Side-chain substitutions in a minibinder against a Paenibacillaceae DUF6664 protein

An arginine projects from the helical surface of the DUF6664 domain-containing protein of Paenibacillaceae, between a cluster of polar residues and a strip of methionine, valine and leucine. An 88-residue minibinder directed at this surface was varied one mutant at a time, each being compared with the parent, the best design up to that point. All structures were computed, so every effect on binding should be read as a prediction rather than a measurement.

Target sequence: MEKECWQQLEQVFDDLDNEVTRRLRNEEAYMMWVQRRVEIQLQHPFIKGMMDGDAGVFPSDQDYQAWLEVQKTLDETIRMERMALYWQGHADCYAYLKKIGAL

Starting binder sequence: MSEREREIRERQRRRAEEVLRRIERAGFDNPEAVAELLEELAADYAEDYPGVDPARAAELLGGFHDDPRISAQELLLLLDVIARYLLQ

Here is the predicted structure of the unmutated complex.
């Protein structure tokens, strides 16, 4: 695959990623994890700092547990995003084949 | 949810959608324009919930608004969570 063709595919993917993810962020199941992640960071300013890239030592066991819980919320939203992108790829392939008459 | 609450949430959603369109036009990487637009949204939100300090809500909202893929529903969720935090 030529370098220029690969860059064009990356731009198409970025647009798809943005659109799919924006739609997913209207889903109650997805937003439940976002809500929990924000609540943890408001309740634990040290964890918010860590999420923003600050360095430090966990001030307490409670902060370490909050960090683990935040990581779980990230894992869950990433999993949902990956699933949405996977199925969007299938939907787009089907639509393209139908448009050109191959189906 | 009561009919009045539903009307408030629908108005809030339309406002958040408008703010997001303006952020997209100004560019998500334009921090001064984004901050001003988030301040407008926080002020409008606080009118529906008198105990919420709009300046503080806007400051906190800006600390969580860092993804260009954010939705209107997510912006309102952030404000809901922030408001609960501020009122405790």

In the starting model, helix 3 of the binder lay against the target around Leu42 and Lys48, and helix 4 followed the strip from Met31 to Leu42. The loop joining these helices faced the target's arginine, Arg25, and its polar neighbours.

1. The first mutant carried D67W/I82L. In the binder's loop, Asp67 had rested against target Arg25 and formed a salt bridge with it, while Ile82 in helix 4 had only grazed target Leu42. Predicted affinity was lower, and the starting design remained the parent. The mutant could not be placed reliably on the target. Exchanging a charge partner of the arginine for a bulky, neutral indole was a plausible cause, although the two substitutions were not separated.

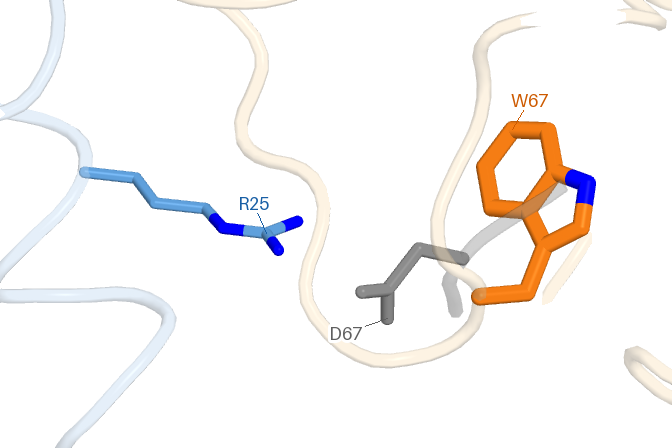
The D67W substitution beside target Arg25, with the old side chain in gray, the new one in orange and the target in blue. These views use one predicted model apiece and draw its polar contacts as dashes; the discussion ignores those that don't recur across predictions.

2. In R69W/V81I, the loop gave up Arg69, which had paired with target Asp17 and lain against Asn18 and Thr21, close to the like charge of Arg25. Val81 in helix 4 had contacted target Gln35 and Glu39. The pair was predicted to be tolerated, with about the same affinity, and was not retained. Trp69 met target Asn18 and made a backbone hydrogen bond to Arg25, Ile81 touched Gln35 and Val38, and binder Asp67 no longer packed against Arg25. The new contacts and the relief of charge repulsion may have offset the lost salt bridge.

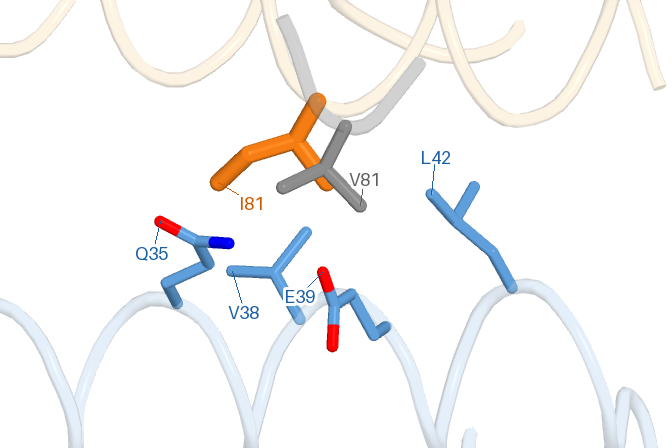
V81I shown with target Gln35, Val38, Glu39 and Leu42.

3. R22E/L78I reversed the charge of the binder's own Arg22, a helix 1 residue without lasting target contact, and replaced Leu78 in helix 4, which had sat against target Val38. This mutant was expected to be a much stronger binder and became the parent. Glu22 also made no stable contact, and Ile78 still met Val38, so the contacts at these positions did not explain the gain. The β-branched isoleucine may have fitted the nonpolar strip better, or the glutamate may have altered the binder's charge balance favorably.

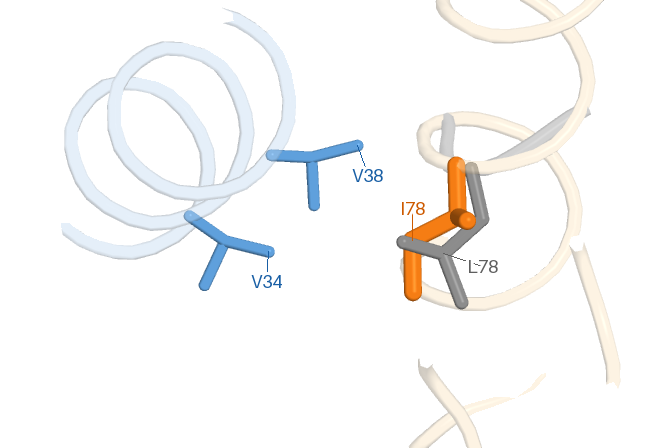
L78I shown with target Val34 and Val38.

4. Both substitutions of E74A/Y85M fell in helix 4. Glu74 had formed a salt bridge with target Arg25 and touched Val34, and Tyr85 had covered target Leu42. Predicted affinity was far lower, so the parent was kept. No dependable model of the complex emerged. Alanine cannot pair with arginine, and methionine lacks the flat ring of tyrosine, so either end of the helix could have lost its hold.

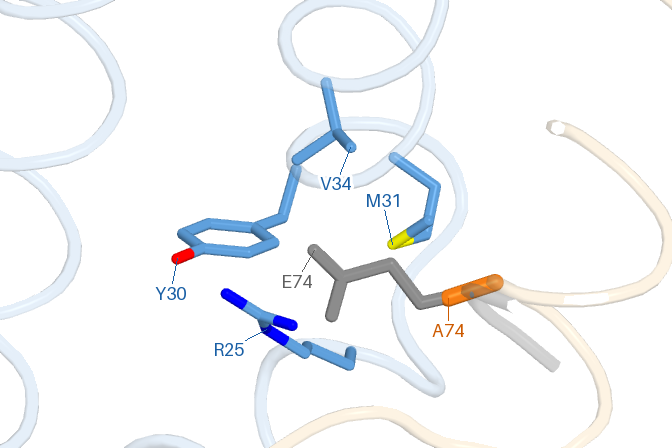
E74A shown with target Arg25, Tyr30, Met31 and Val34.

5. L77I/V81I placed isoleucines on successive turns of helix 4, where Leu77 had contacted target Met31, Val34 and Gln35, and Val81 had contacted Gln35, Val38 and Glu39. The combination was predicted to be highly damaging and was dropped. Its position on the target was uncertain. V81I had appeared in a tolerated pair in mutant 2, which hinted that position 77 needed the shape of leucine. That comparison involved a different parent, however, and crowding among isoleucines at 77, 78 and 81 was also possible.

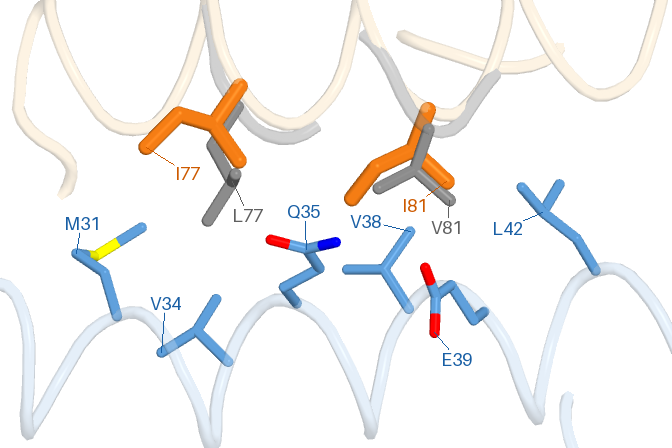
L77I and V81I shown with target Met31, Val34, Gln35, Val38, Glu39 and Leu42.

6. D67G/E74D altered both binder acids that had formed salt bridges with target Arg25, removing the side chain in the loop and shortening the one in helix 4, which had also touched Val34. These changes were expected to hurt considerably, and neither was kept. Asp74 still paired with Arg25 but no longer reached Val34, and Gly67 made no persistent contact. Binder Ser71 lost its hydrogen bond to the backbone of Arg25, while Gln73 and Ile78 came away from target Met31 and Val38, respectively. A single short acid was apparently insufficient to preserve the fit, perhaps in part because glycine loosened the loop.

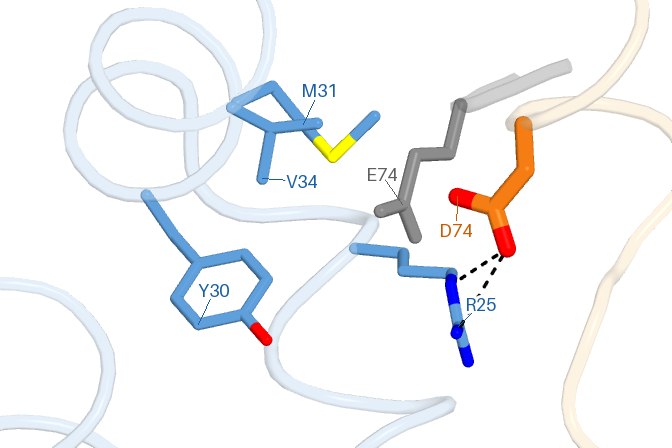
E74D shown with target Arg25, Tyr30, Met31 and Val34.

7. Adjacent loop residues changed in R69Q/I70E. In the parent, Arg69 had paired with target Asp17 and stretched across Asn18, Thr21 and Arg22, near the positive charge of Arg25, which Ile70 had merely brushed. The mutant was expected to be a far weaker binder and was set aside. Gln69 and Glu70 made only glancing contact with Arg25, and the binder again lost the Ser71 hydrogen bond and the contact of Gln73 with target Met31. The loop seemed to have shifted, whether through reduced packing at 69 or a charge at the formerly nonpolar position 70.

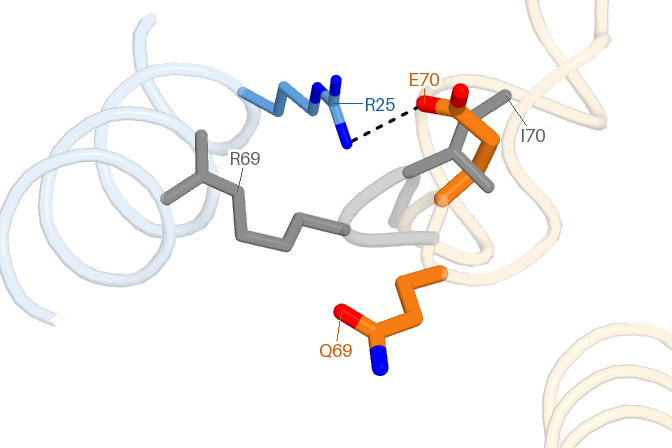
R69Q and I70E beside target Arg25, with the parent superimposed on the mutant's pose.

8. F64L/E74Y removed an aromatic ring from helix 3 and added one to helix 4. Phe64 had nestled among target Val38, Gln41, Leu42 and Lys48, and Glu74 had engaged Arg25 and Val34. The pair was predicted to be very harmful, leaving the parent in place. Modelling gave no trustworthy arrangement of the two chains. Leucine may have underfilled the space occupied by the phenylalanine, and tyrosine offered the arginine no negative charge.

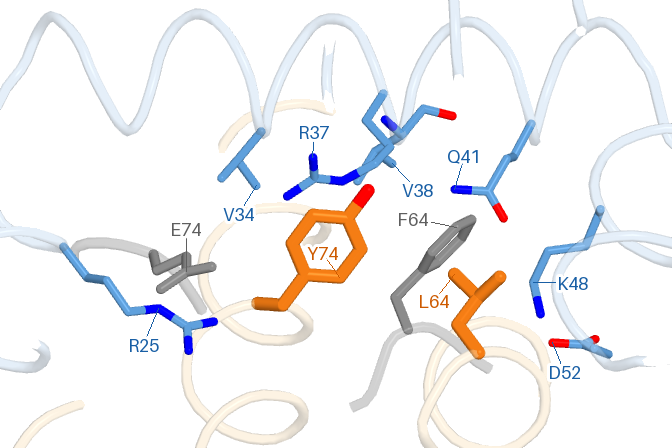
F64L and E74Y superimposed on the parent's pose, with target Arg25, Val34, Arg37, Val38, Gln41, Lys48 and Asp52.

9. R69K/E74F replaced the binder's side of two salt bridges, from Arg69 to target Asp17 and from Glu74 to target Arg25. With a much lower predicted affinity, the mutant was not carried forward. Lys69 kept the bridge to Asp17, lay against Asn18 and Thr21, and made a backbone hydrogen bond to Arg25. Phe74 packed against target Arg25, Met31 and Val34, but the Ser71 hydrogen bond and the Gln73 contact disappeared. Nonpolar packing at 74 may have been a poor exchange for the ion pair, though a cost from the lysine could not be excluded.

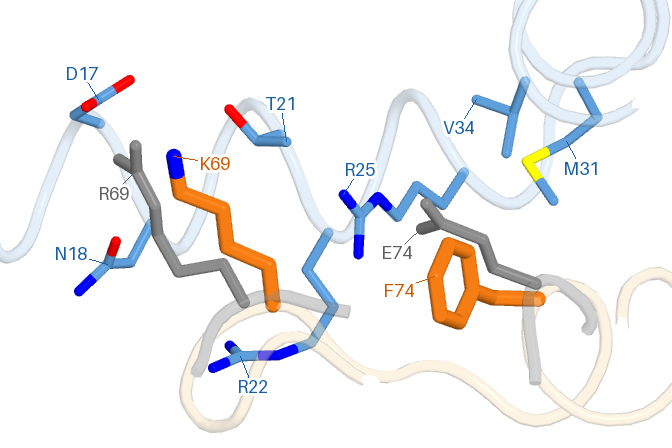
R69K and E74F shown with target Asp17, Asn18, Thr21, Arg22, Arg25, Met31 and Val34.

10. In R69E/I70L, an acid replaced the loop arginine that had paired with target Asp17, and leucine replaced the isoleucine that had skimmed Arg25. This was expected to hurt substantially, and the parent stood. Glu69 touched target Asn18 and made a backbone hydrogen bond to Arg25, while Leu70 stayed peripheral. Binder Ile82 gained contact with target Leu42, but the Ser71 and Gln73 interactions were lost. Because mutant 2 had done without the Asp17 bridge, its absence alone was an unlikely explanation; an acid near Asp17 or a reshaped loop may have added to the cost.

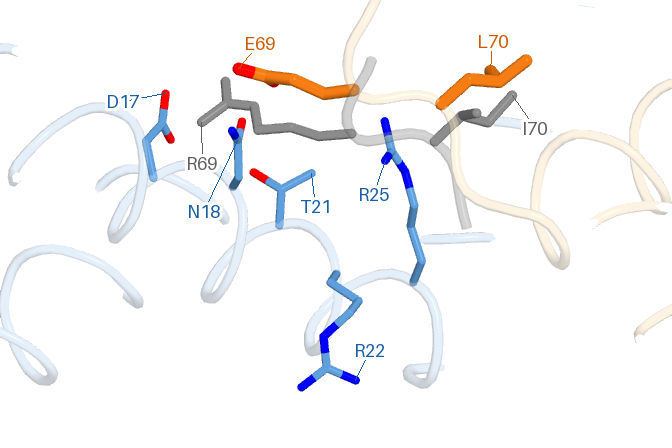
R69E and I70L shown with target Asp17, Asn18, Thr21, Arg22 and Arg25.

11. R84H/Y85I modified the end of helix 4, where Arg84 had made marginal contact with target Gln35 and Glu39, and Tyr85 had lain on Leu42. A far weaker binder was predicted, and the substitutions were discarded. No binding mode could be assigned with confidence. As in mutant 4, loss of the ring over Leu42 was a reasonable suspect, but in neither case had the tyrosine been replaced alone.

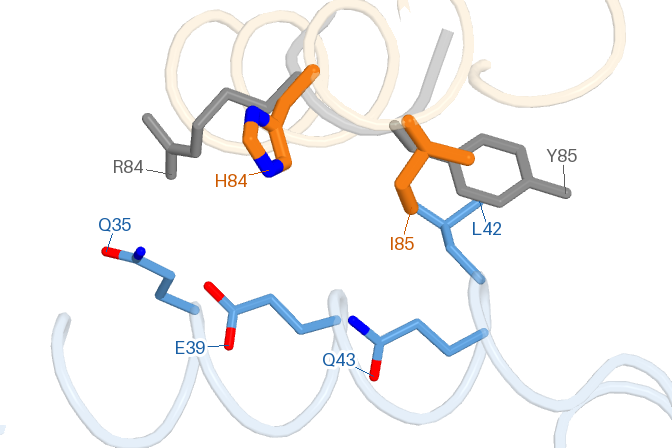
R84H and Y85I shown with target Gln35, Glu39, Leu42 and Gln43.

12. R69D/S71D introduced two aspartates into the loop. Arg69 had spanned the target's polar cluster from Asp17 to Arg22, and Ser71 had touched Arg25 and hydrogen-bonded to its backbone. The pair was predicted to be harmful and was not adopted. Asp69 made only a backbone hydrogen bond to Arg25, and Asp71 formed a salt bridge with that arginine as binder Asp67 lost its own. Binder Gln73 moved from target Met31 to Arg25, and binder Asp66 came near the like charge of target Asp52. The added acids thus appeared to rearrange the contacts around the arginine without reinforcing them.

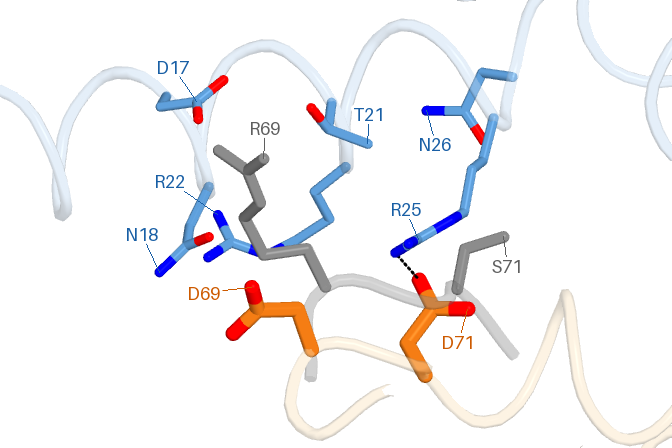
R69D and S71D shown with target Asp17, Asn18, Thr21, Arg22, Arg25 and Asn26.

13. L60Y/G63I enlarged two residues of helix 3. Leu60 had contacted target Leu42, and Gly63 had made a backbone hydrogen bond to Lys48. Predicted affinity was much lower than that of the parent, which was retained. The complex could not be modelled convincingly. A branched side chain in place of glycine, or the larger ring at 60, may have prevented the helix from approaching the target closely.

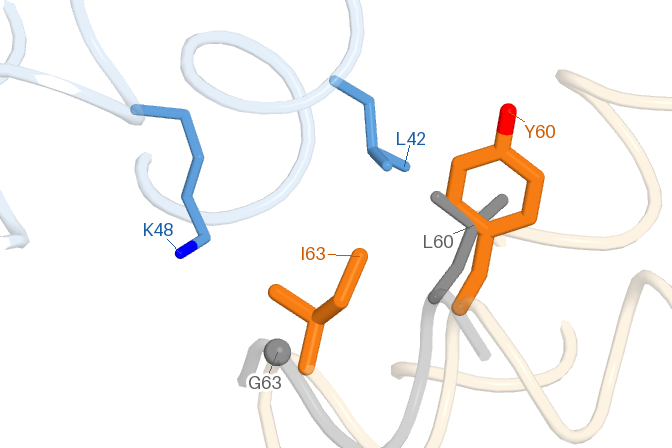
L60Y and G63I shown with target Leu42 and Lys48.

14. P31E/R84N replaced binder Pro31 in helix 2, which had no sustained target contact, and Arg84 in helix 4, which had lightly touched target Gln35 and Glu39. The combination was predicted to be advantageous, and it joined R22E/L78I in a new parent. Neither Glu31 nor Asn84 held a contact with the target, so direct interactions did not account for the result. An effect on the binder's own helices, or its more negative net charge, might have been responsible.

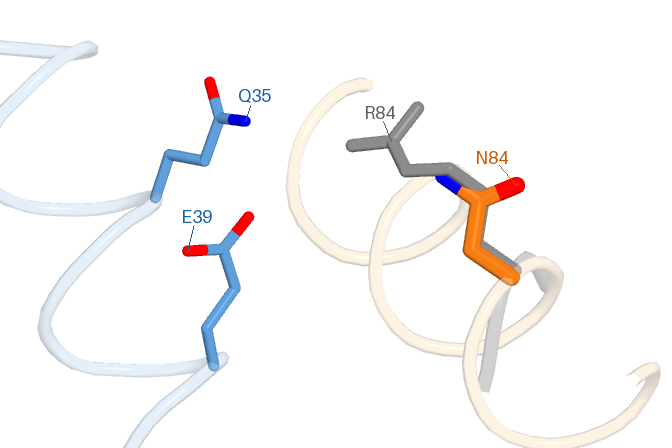
R84N shown with target Gln35 and Glu39.

15. F64S/L77S put a serine into each of helices 3 and 4. Phe64 had packed among target Val38, Gln41, Leu42 and Lys48, and Leu77 against Met31 and Gln35. The substitutions were predicted to be severely damaging and went no further. The mutant found no well-defined position on the target, probably because small polar side chains could not cover the nonpolar surface that the original residues had buried.

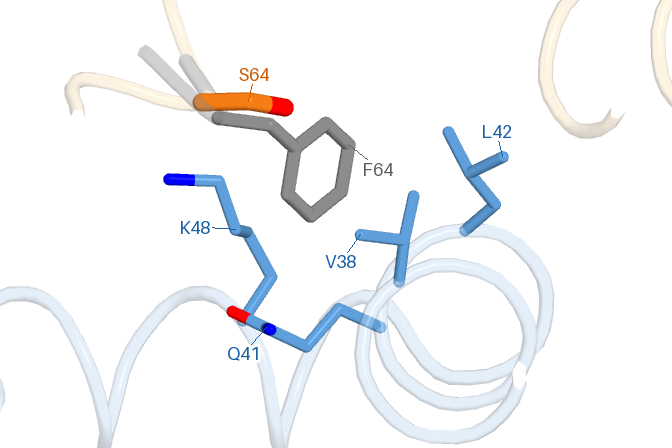
F64S shown with target Val38, Gln41, Leu42 and Lys48.

16. F64I/R69D changed both ends of the interface, where binder Phe64 had met target Val38, Gln41, Leu42 and Lys48, and binder Arg69 had paired with Asp17 while lying across Asn18, Thr21 and Arg22. This mutant was expected to be a much weaker binder, and the parent was unchanged. Its contacts could not be established. Isoleucine may have been an inadequate replacement for the ring, and aspartate may have been repelled by target Asp17, but their shares were unknown.

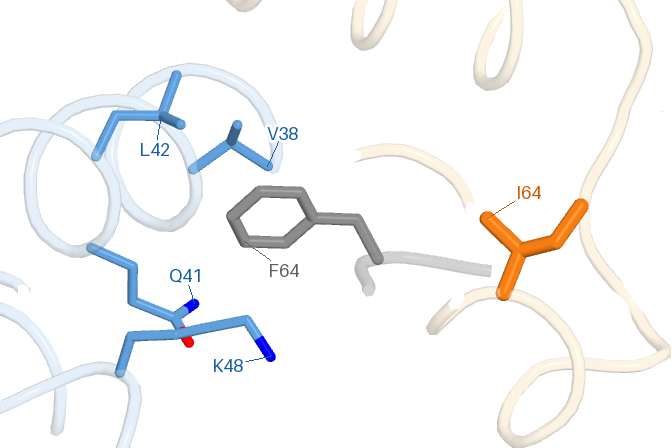
F64I superimposed on the parent's pose, with target Val38, Gln41, Leu42 and Lys48.

The best design overall was mutant 14, which differed from the start by R22E/P31E/L78I/R84N. Its predicted affinity was far higher than that of the starting design, and its interface was modelled with confidence.

Final binder sequence: MSEREREIRERQRRRAEEVLREIERAGFDNEEAVAELLEELAADYAEDYPGVDPARAAELLGGFHDDPRISAQELLLILDVIANYLLQ

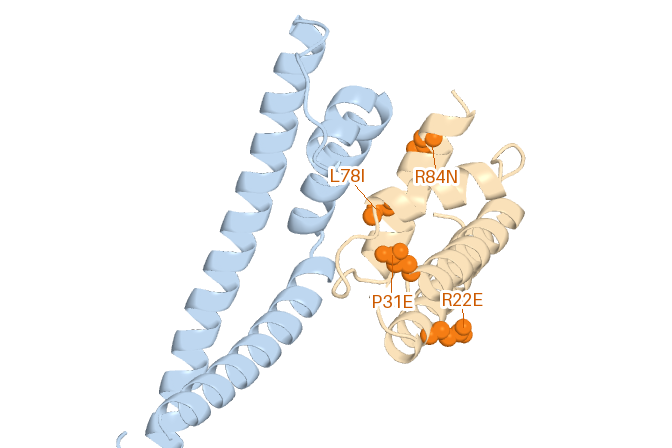
The whole final complex, with the target in pale blue, the binder in pale orange and the side chains that differ from the start as orange spheres.

Taken together, the predictions favored a binder that met target Arg25 with aspartate at 67 and glutamate at 74, while serine at 71 hydrogen-bonded to its backbone. Arginine at 69 suited the polar cluster around target Asp17, although tryptophan was tolerated in one pairing. Along the target's strip from Met31 to Leu42, the preferred binder residues were the aliphatic Leu77, Ile78 and Val81, flanked by Gln73 on Met31 and the aromatic Tyr85 on Leu42. Helix 3 completed the interface with Leu60, the ring of Phe64 and a glycine at 63 beside target Lys48. Outside the steady contacts, glutamates at 22 and 31 and asparagine at 84 accompanied the predicted gains.

The predictions disfavored mutants that removed or shortened the acids around Arg25, added further acids to the loop, replaced the rings at 64 or 85, exchanged Leu77, or added bulk at 60 and 63. Because every substitution was made as part of a pair, these preferences for individual positions remained inferences.